# Redesigning a minibinder against a Bradyrhizobium methyltransferase

Our target is an FkbM family methyltransferase from Bradyrhizobium.

Target sequence: MARKVYVDLGANHGHTVRRFKAENPAFIIFAFEPTPSLADKLRRDFRAHDSNVHVMEYAAWITDGIVNFYFGTASDQSSTVLIGKKTSPNWSVNYELPYRAQSIDLDRWLRENTSEDDLIVLKMDIEGAEYKVLKRLLDTGMLKRISDLRVEWHWNRYPLEITEHEHNEIRSAVAAATKLTDWE

Starting binder: MFEELSPADREFLRRLIESVRDHARENGDAERGVELAATIIDVQYPEPEDEPIAELAKAVLEEELR

In silico complex, binder last:
Amino acid sequence: MARKVYVDLGANHGHTVRRFKAENPAFIIFAFEPTPSLADKLRRDFRAHDSNVHVMEYAAWITDGIVNFYFGTASDQSSTVLIGKKTSPNWSVNYELPYRAQSIDLDRWLRENTSEDDLIVLKMDIEGAEYKVLKRLLDTGMLKRISDLRVEWHWNRYPLEITEHEHNEIRSAVAAATKLTDWE
Amino acid sequence: MFEELSPADREFLRRLIESVRDHARENGDAERGVELAATIIDVQYPEPEDEPIAELAKAVLEEELR
């Protein structure tokens, strides 16, 4: 029988995962968080309550391997794999000291760990990485497997890496391929 | 002290310490990398209940890079 699956890319401290789980108790949850300490905290937070929350200690990406991962200077700011994030006086990205995080090819993971019969809700808040990841999912046809895609777009935070034209092209193709919600 | 951290916290620190050592080799400034890593630890452990883990992590960081 088809499963109800929620995939949370960039789970961070787990606020969205916790909210989704409370509202949708029948879903199996895969929460992606590339740092070991936050991933373990997520596992501890959910261990006593539910075997249906699975924490994936990976940065969702286009290849399996190692990626440079750059932390923001404030805990409520998402970390990134992209260079060139716009900064402000109260916020910056620590590009001097990259953290080597494990990456996972999201297309491969979806192909191996889900089926066409699953109801898949996927939330993507991955600080600019969404463009390369979504292009790969478009190219492979994997987006048709996703029932509800929710994306926080970051093109305007990375003006040297992502043009508005590239954003518009990817977003339009994604919206044609699946149910898309612009997240915040 | 290191063994008092969870396996996950130890792995995070191990990778962070490796990055600090790489930074020191590339830049010739051992203190700068340690300062940056301490900031990252604070970001990674931001809640009041995390403070003991963050302080232990910083102590381990300083010991391993002394």

Every structure and outcome here is computed, with the predicted interface judged in place of a measurement.

## The two binder helices

We begin with V to L at position 43, where the binder's second helix rests against the target's T73 and A74. Should this replacement be made, predicted recognition of the target will continue essentially unaltered. The leucine keeps A74, trades T73 for Q77, and hydrogen-bonds through its backbone to the target's H13. The exchange appears even, so we keep valine.

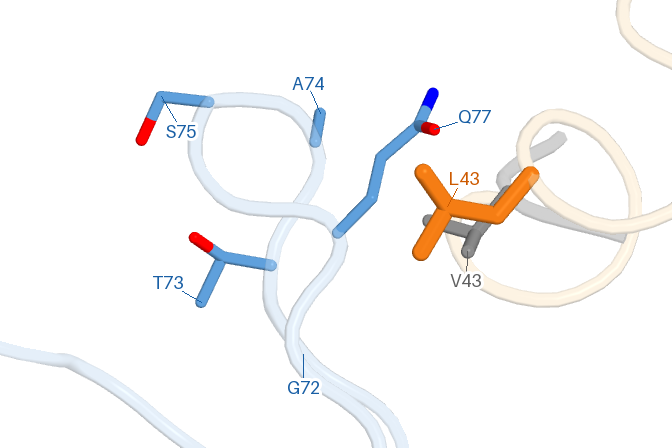
V to L at position 43 near the target's T73, A74 and Q77, with the old side chain gray, the new one orange and target residues blue. In every panel, a dashed line is a polar contact in that particular model; the discussion ignores those that don't recur across predictions.

On the first helix, take R to A at position 15, where the arginine lies against the target's Y99. Applied to the running best, this is predicted to disfavor binding. The mutant has no reliable pose, but a methyl group presumably cannot cover an aromatic ring as arginine's long chain does.

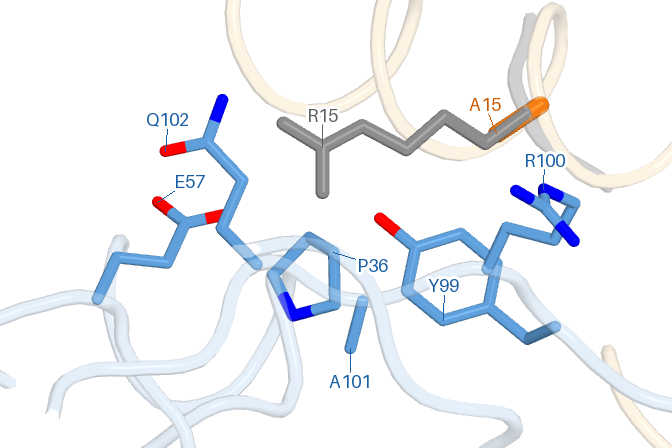
R to A at position 15, with the target's E57 and Y99.

One turn along comes S to Q at position 19. The serine touches the target's L97 and hydrogen-bonds to the backbone of its P98. In this binder, the replacement sharply reduces predicted binding. No trustworthy complex emerges; glutamine may be too long to make that close backbone bond.

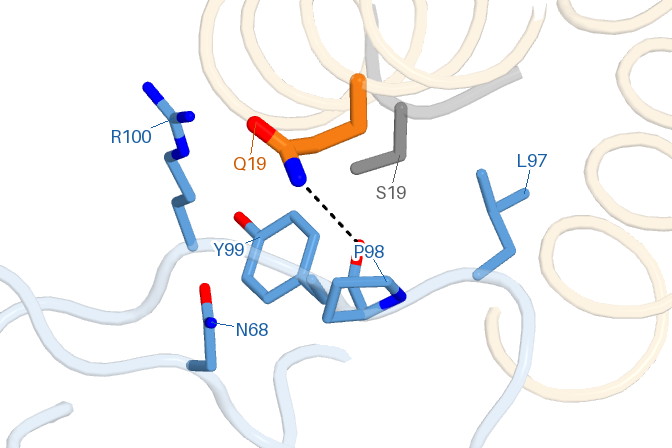
S to Q at position 19, beside the target's L97 and P98.

Now L to G at position 16, whose leucine only grazes the target's L97 and Y99. Here's what that does to this binder: it greatly lowers predicted affinity. The mutant's placement is uncertain. Such light contacts hardly explain the loss, so I suspect that glycine weakens the helix or the binder's own core.

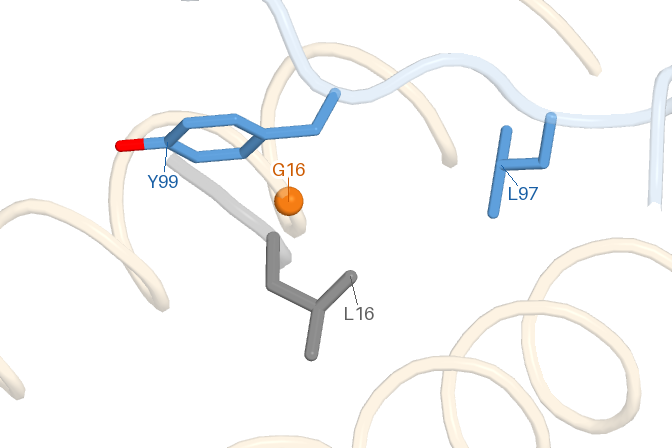
L to G at position 16, near the target's L97 and Y99.

Next is Q to N at position 44. The glutamine hydrogen-bonds to the target's T35 and S37 and nestles against its T35 and L38. Should we shorten it, modelled recognition will stay about the same. Asparagine gives up those contacts and meets the target's F71, so the original hydrogen bonds seem replaceable. We stay with glutamine.

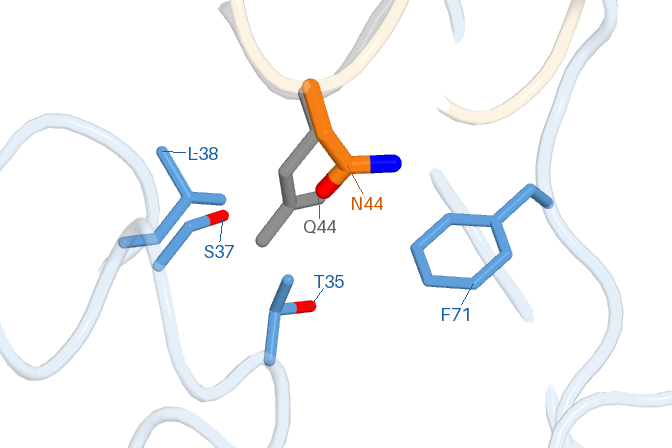
Q to N at position 44, among the target's T35, S37, L38 and F71.

Consider A to L at position 37, where the binder's alanine just brushes the target's L97. Applied to the running best, it strongly disfavors binding in the prediction. Without a dependable pose, we can only infer that leucine crowds either the interface or the binder's own helices.

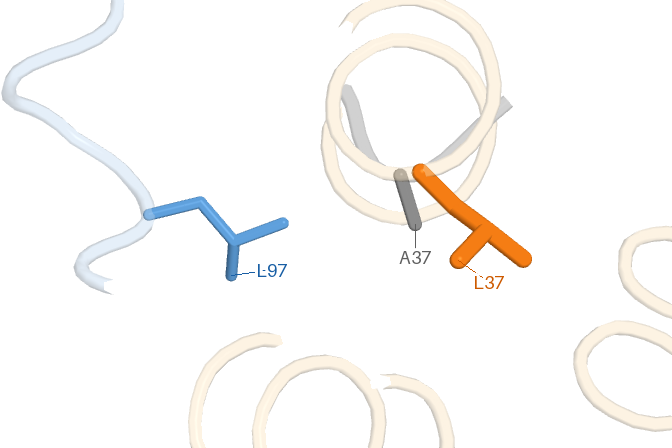
A to L at position 37 near the target's L97, with the mutant laid onto the earlier design's pose.

## The loop before the first helix

We turn to S to R at position 6, a serine in faint contact with the target's D40. In this binder, the replacement boosts predicted binding, and the mutant becomes the running best. The arginine lies against the target's R44, despite their like charges. Added contact surface, or the nearby acidic D40, may outweigh the repulsion, though the contacts don't settle it.

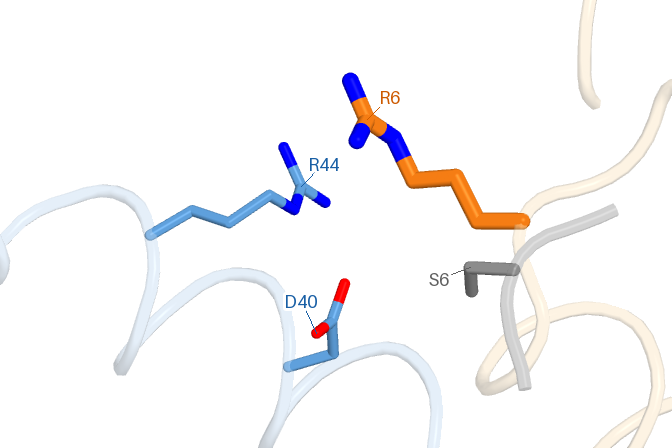
S to R at position 6, with the target's D40 and R44.

## The central face and its edges

With R6 in place, we try I to Y at position 40, where isoleucine sits on the target's F71. Here's what it does: it lowers computed affinity. Yet tyrosine touches the target's F71, N94 and L97 and hydrogen-bonds to the backbone of the latter two. The binder's S19 loses L97, so the ring may gain its contacts by disturbing its neighbors.

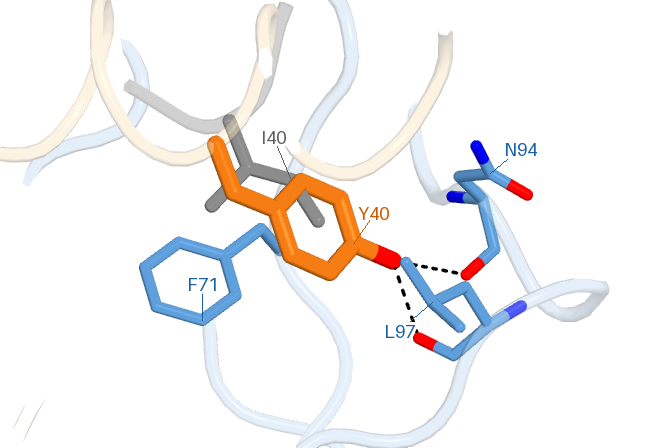
I to Y at position 40, with the target's F71, N94 and L97.

What about I to L at position 40, at that same contact with the target's F71? Should we make it, predicted recognition will deteriorate severely. Leucine reaches the target's F71 and L97, but the binder's F12, S19 and Q44 lose their packing on the target's S37, L97 and T35, respectively. Since even an isomer does this, isoleucine's particular shape probably matters.

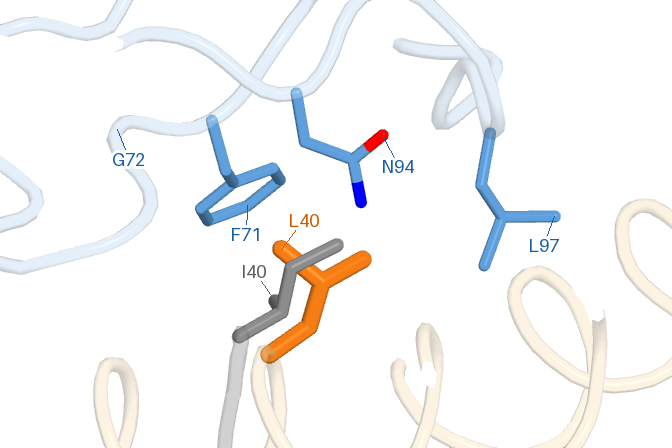
I to L at position 40, beside the target's F71 and L97.

Now R to F at position 15. In the running best, this arginine both covers the target's Y99 and forms a salt bridge with its E57. The replacement is expected to disfavor binding heavily. The ring contacts the target's P98, Y99 and R100, but the salt bridge disappears and the binder's E11 comes close to the like-charged E57. Together with the alanine mutant, this suggests a need for both reach and positive charge.

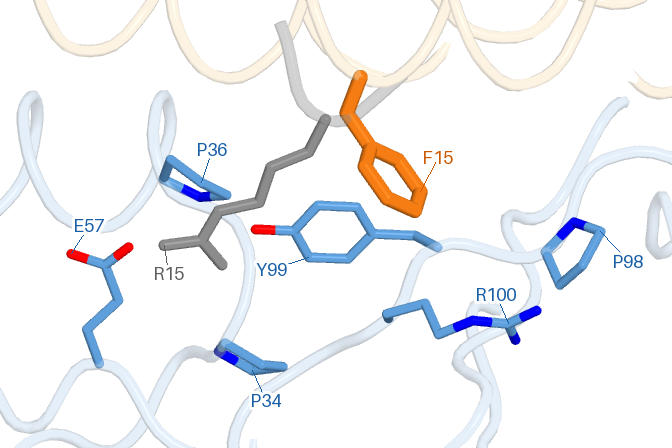
R to F at position 15, with the target's E57, P98, Y99 and R100.

Take Q to S at position 44, the glutamine that engages the target's T35, S37 and L38. In this binder, it reduces modelled binding. Serine offers only a backbone hydrogen bond to the target's S37, and the binder's A8 and E11 slip off the target's P36. Asparagine still found something to pack against; serine is probably too small.

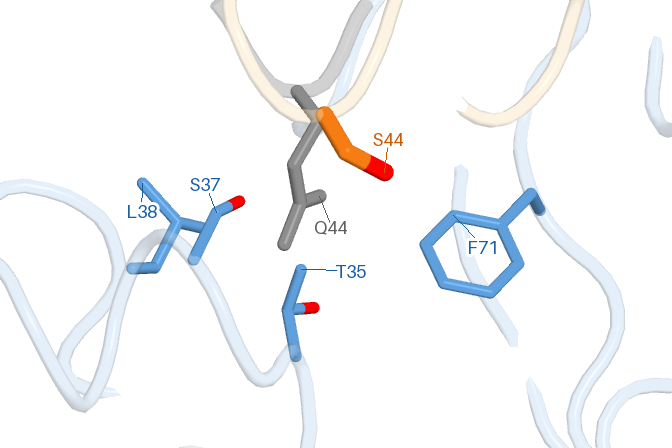
Q to S at position 44, near the target's T35, S37 and L38.

We move to H to Y at position 23, where histidine leans on the target's E96 and L97. Here's what that does to this binder: it raises predicted affinity, and we carry Y23 forward alongside R6. Tyrosine keeps the same partners, perhaps covering them better with its larger ring. The binder's D22 also gains a salt bridge with the target's R100, but both position 40 mutants had that too, so it is no guarantee of improvement.

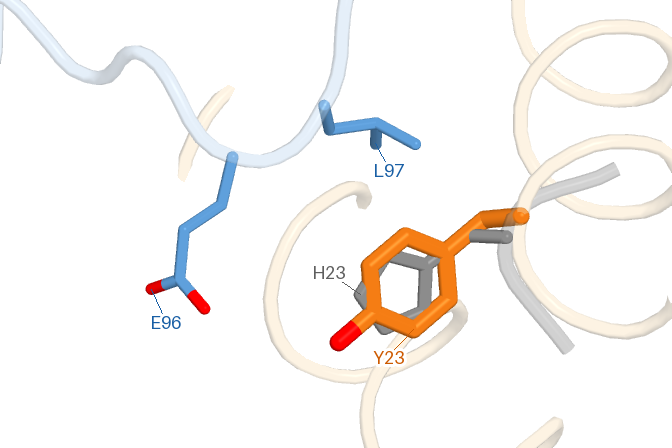
H to Y at position 23, against the target's E96 and L97.

On this background, we revisit I to Y at position 40, with isoleucine now touching the target's F71 and L97. Should we make it here, computed recognition will deteriorate drastically. This time no credible pose appears, which again suggests that tyrosine's shape fits poorly.

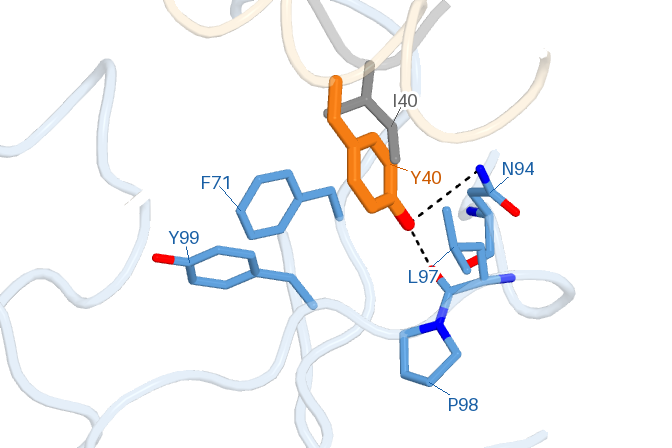
I to Y at position 40 in the Y23 binder, with the target's F71, N94 and L97.

Next comes A to G at position 8, an alanine resting on the target's P36 and D40. Applied to the running best, it is roughly binding-neutral in the model. Glycine's backbone hydrogen-bonds to the target's S37 and D40, plausibly making up for the lost methyl group. Alanine stays.

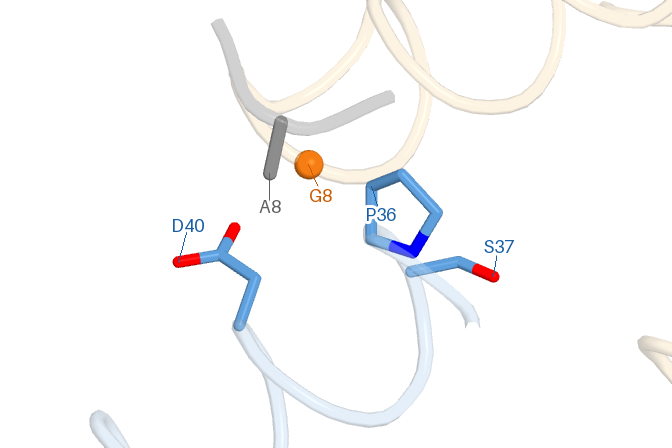
A to G at position 8, near the target's P36, S37 and D40.

## The loop after the second helix

Here we have P to S at position 46, where proline sits against the target's H13 and S75. In this binder, the replacement boosts predicted binding, and S46 joins the running best. Serine hydrogen-bonds to the target's H13. The binder's E47 now touches that histidine and hydrogen-bonds to the target's H15, while the binder's E49 forms a salt bridge with the target's K41. Removing proline's constraint may let the loop settle closer.

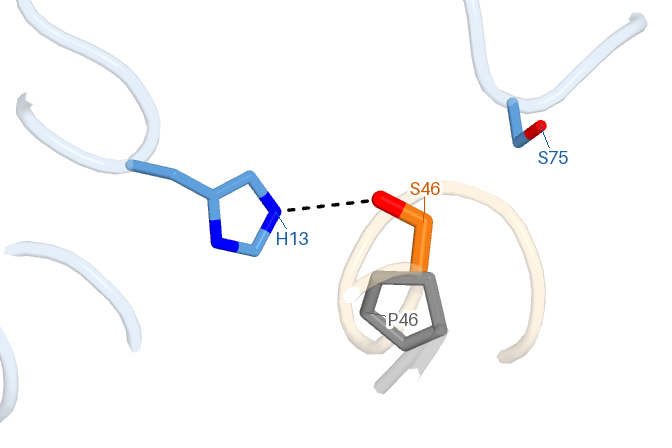
P to S at position 46, beside the target's H13 and S75.

## The contact with the target's L97

Consider V to N at position 20, a valine packed against the target's L97. Here's what it does to this binder: it lowers expected affinity. Asparagine scarcely reaches the leucine, and a polar amide is probably a poor partner for that greasy side chain. We keep valine.

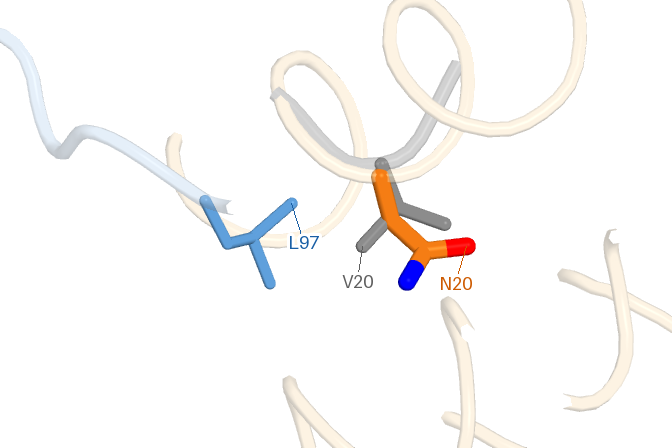
V to N at position 20, next to the target's L97.

## What this target wants

The best design carries R6, Y23 and S46. It is predicted to bind far better than the starting binder, with a confidently modelled interface.

Final binder: MFEELRPADREFLRRLIESVRDYARENGDAERGVELAATIIDVQYSEPEDEPIAELAKAVLEEELR

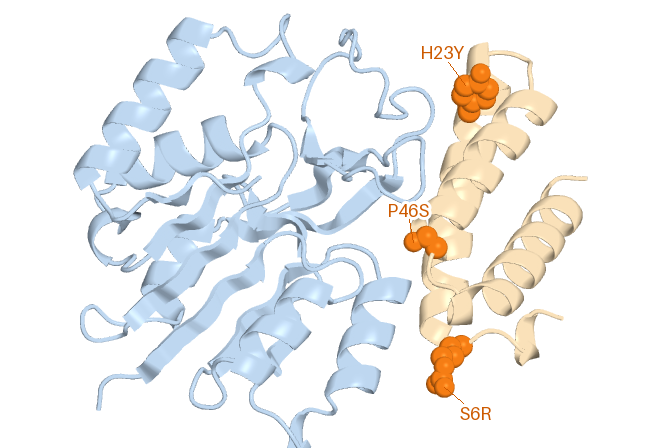
The final complex, with the target pale blue, the binder pale orange and the side chains that differ from the start as orange spheres.

The predictions favor a closely fitted, largely hydrophobic center. The binder's V20, Y23, L36 and I40 gather around the target's L97, while the binder's F12 and I40 meet the target's F71. Position 40 prefers isoleucine to leucine or tyrosine, position 20 prefers a nonpolar side chain, and position 23 prefers tyrosine to histidine. Keep the small S19 for its bond to the target's P98 backbone, and keep L16 and A37, however light their contacts look.

Around that center, the predictions favor arginine at position 15, for the target's Y99 and E57, and at position 6, beside the target's R44. They favor an amide at 44 and serine at 46, with the binder's acidic E47, E49 and D50 meeting the target's H15 and K41. Positions 8 and 43 tolerate the conservative replacements tried.

They argue against bulk at 19 and 37, glycine at 16, removing the arginine at 15, and trimming 44 to serine. Above all, they warn against judging a side chain only by the contacts it gains, because its neighbors may be losing theirs.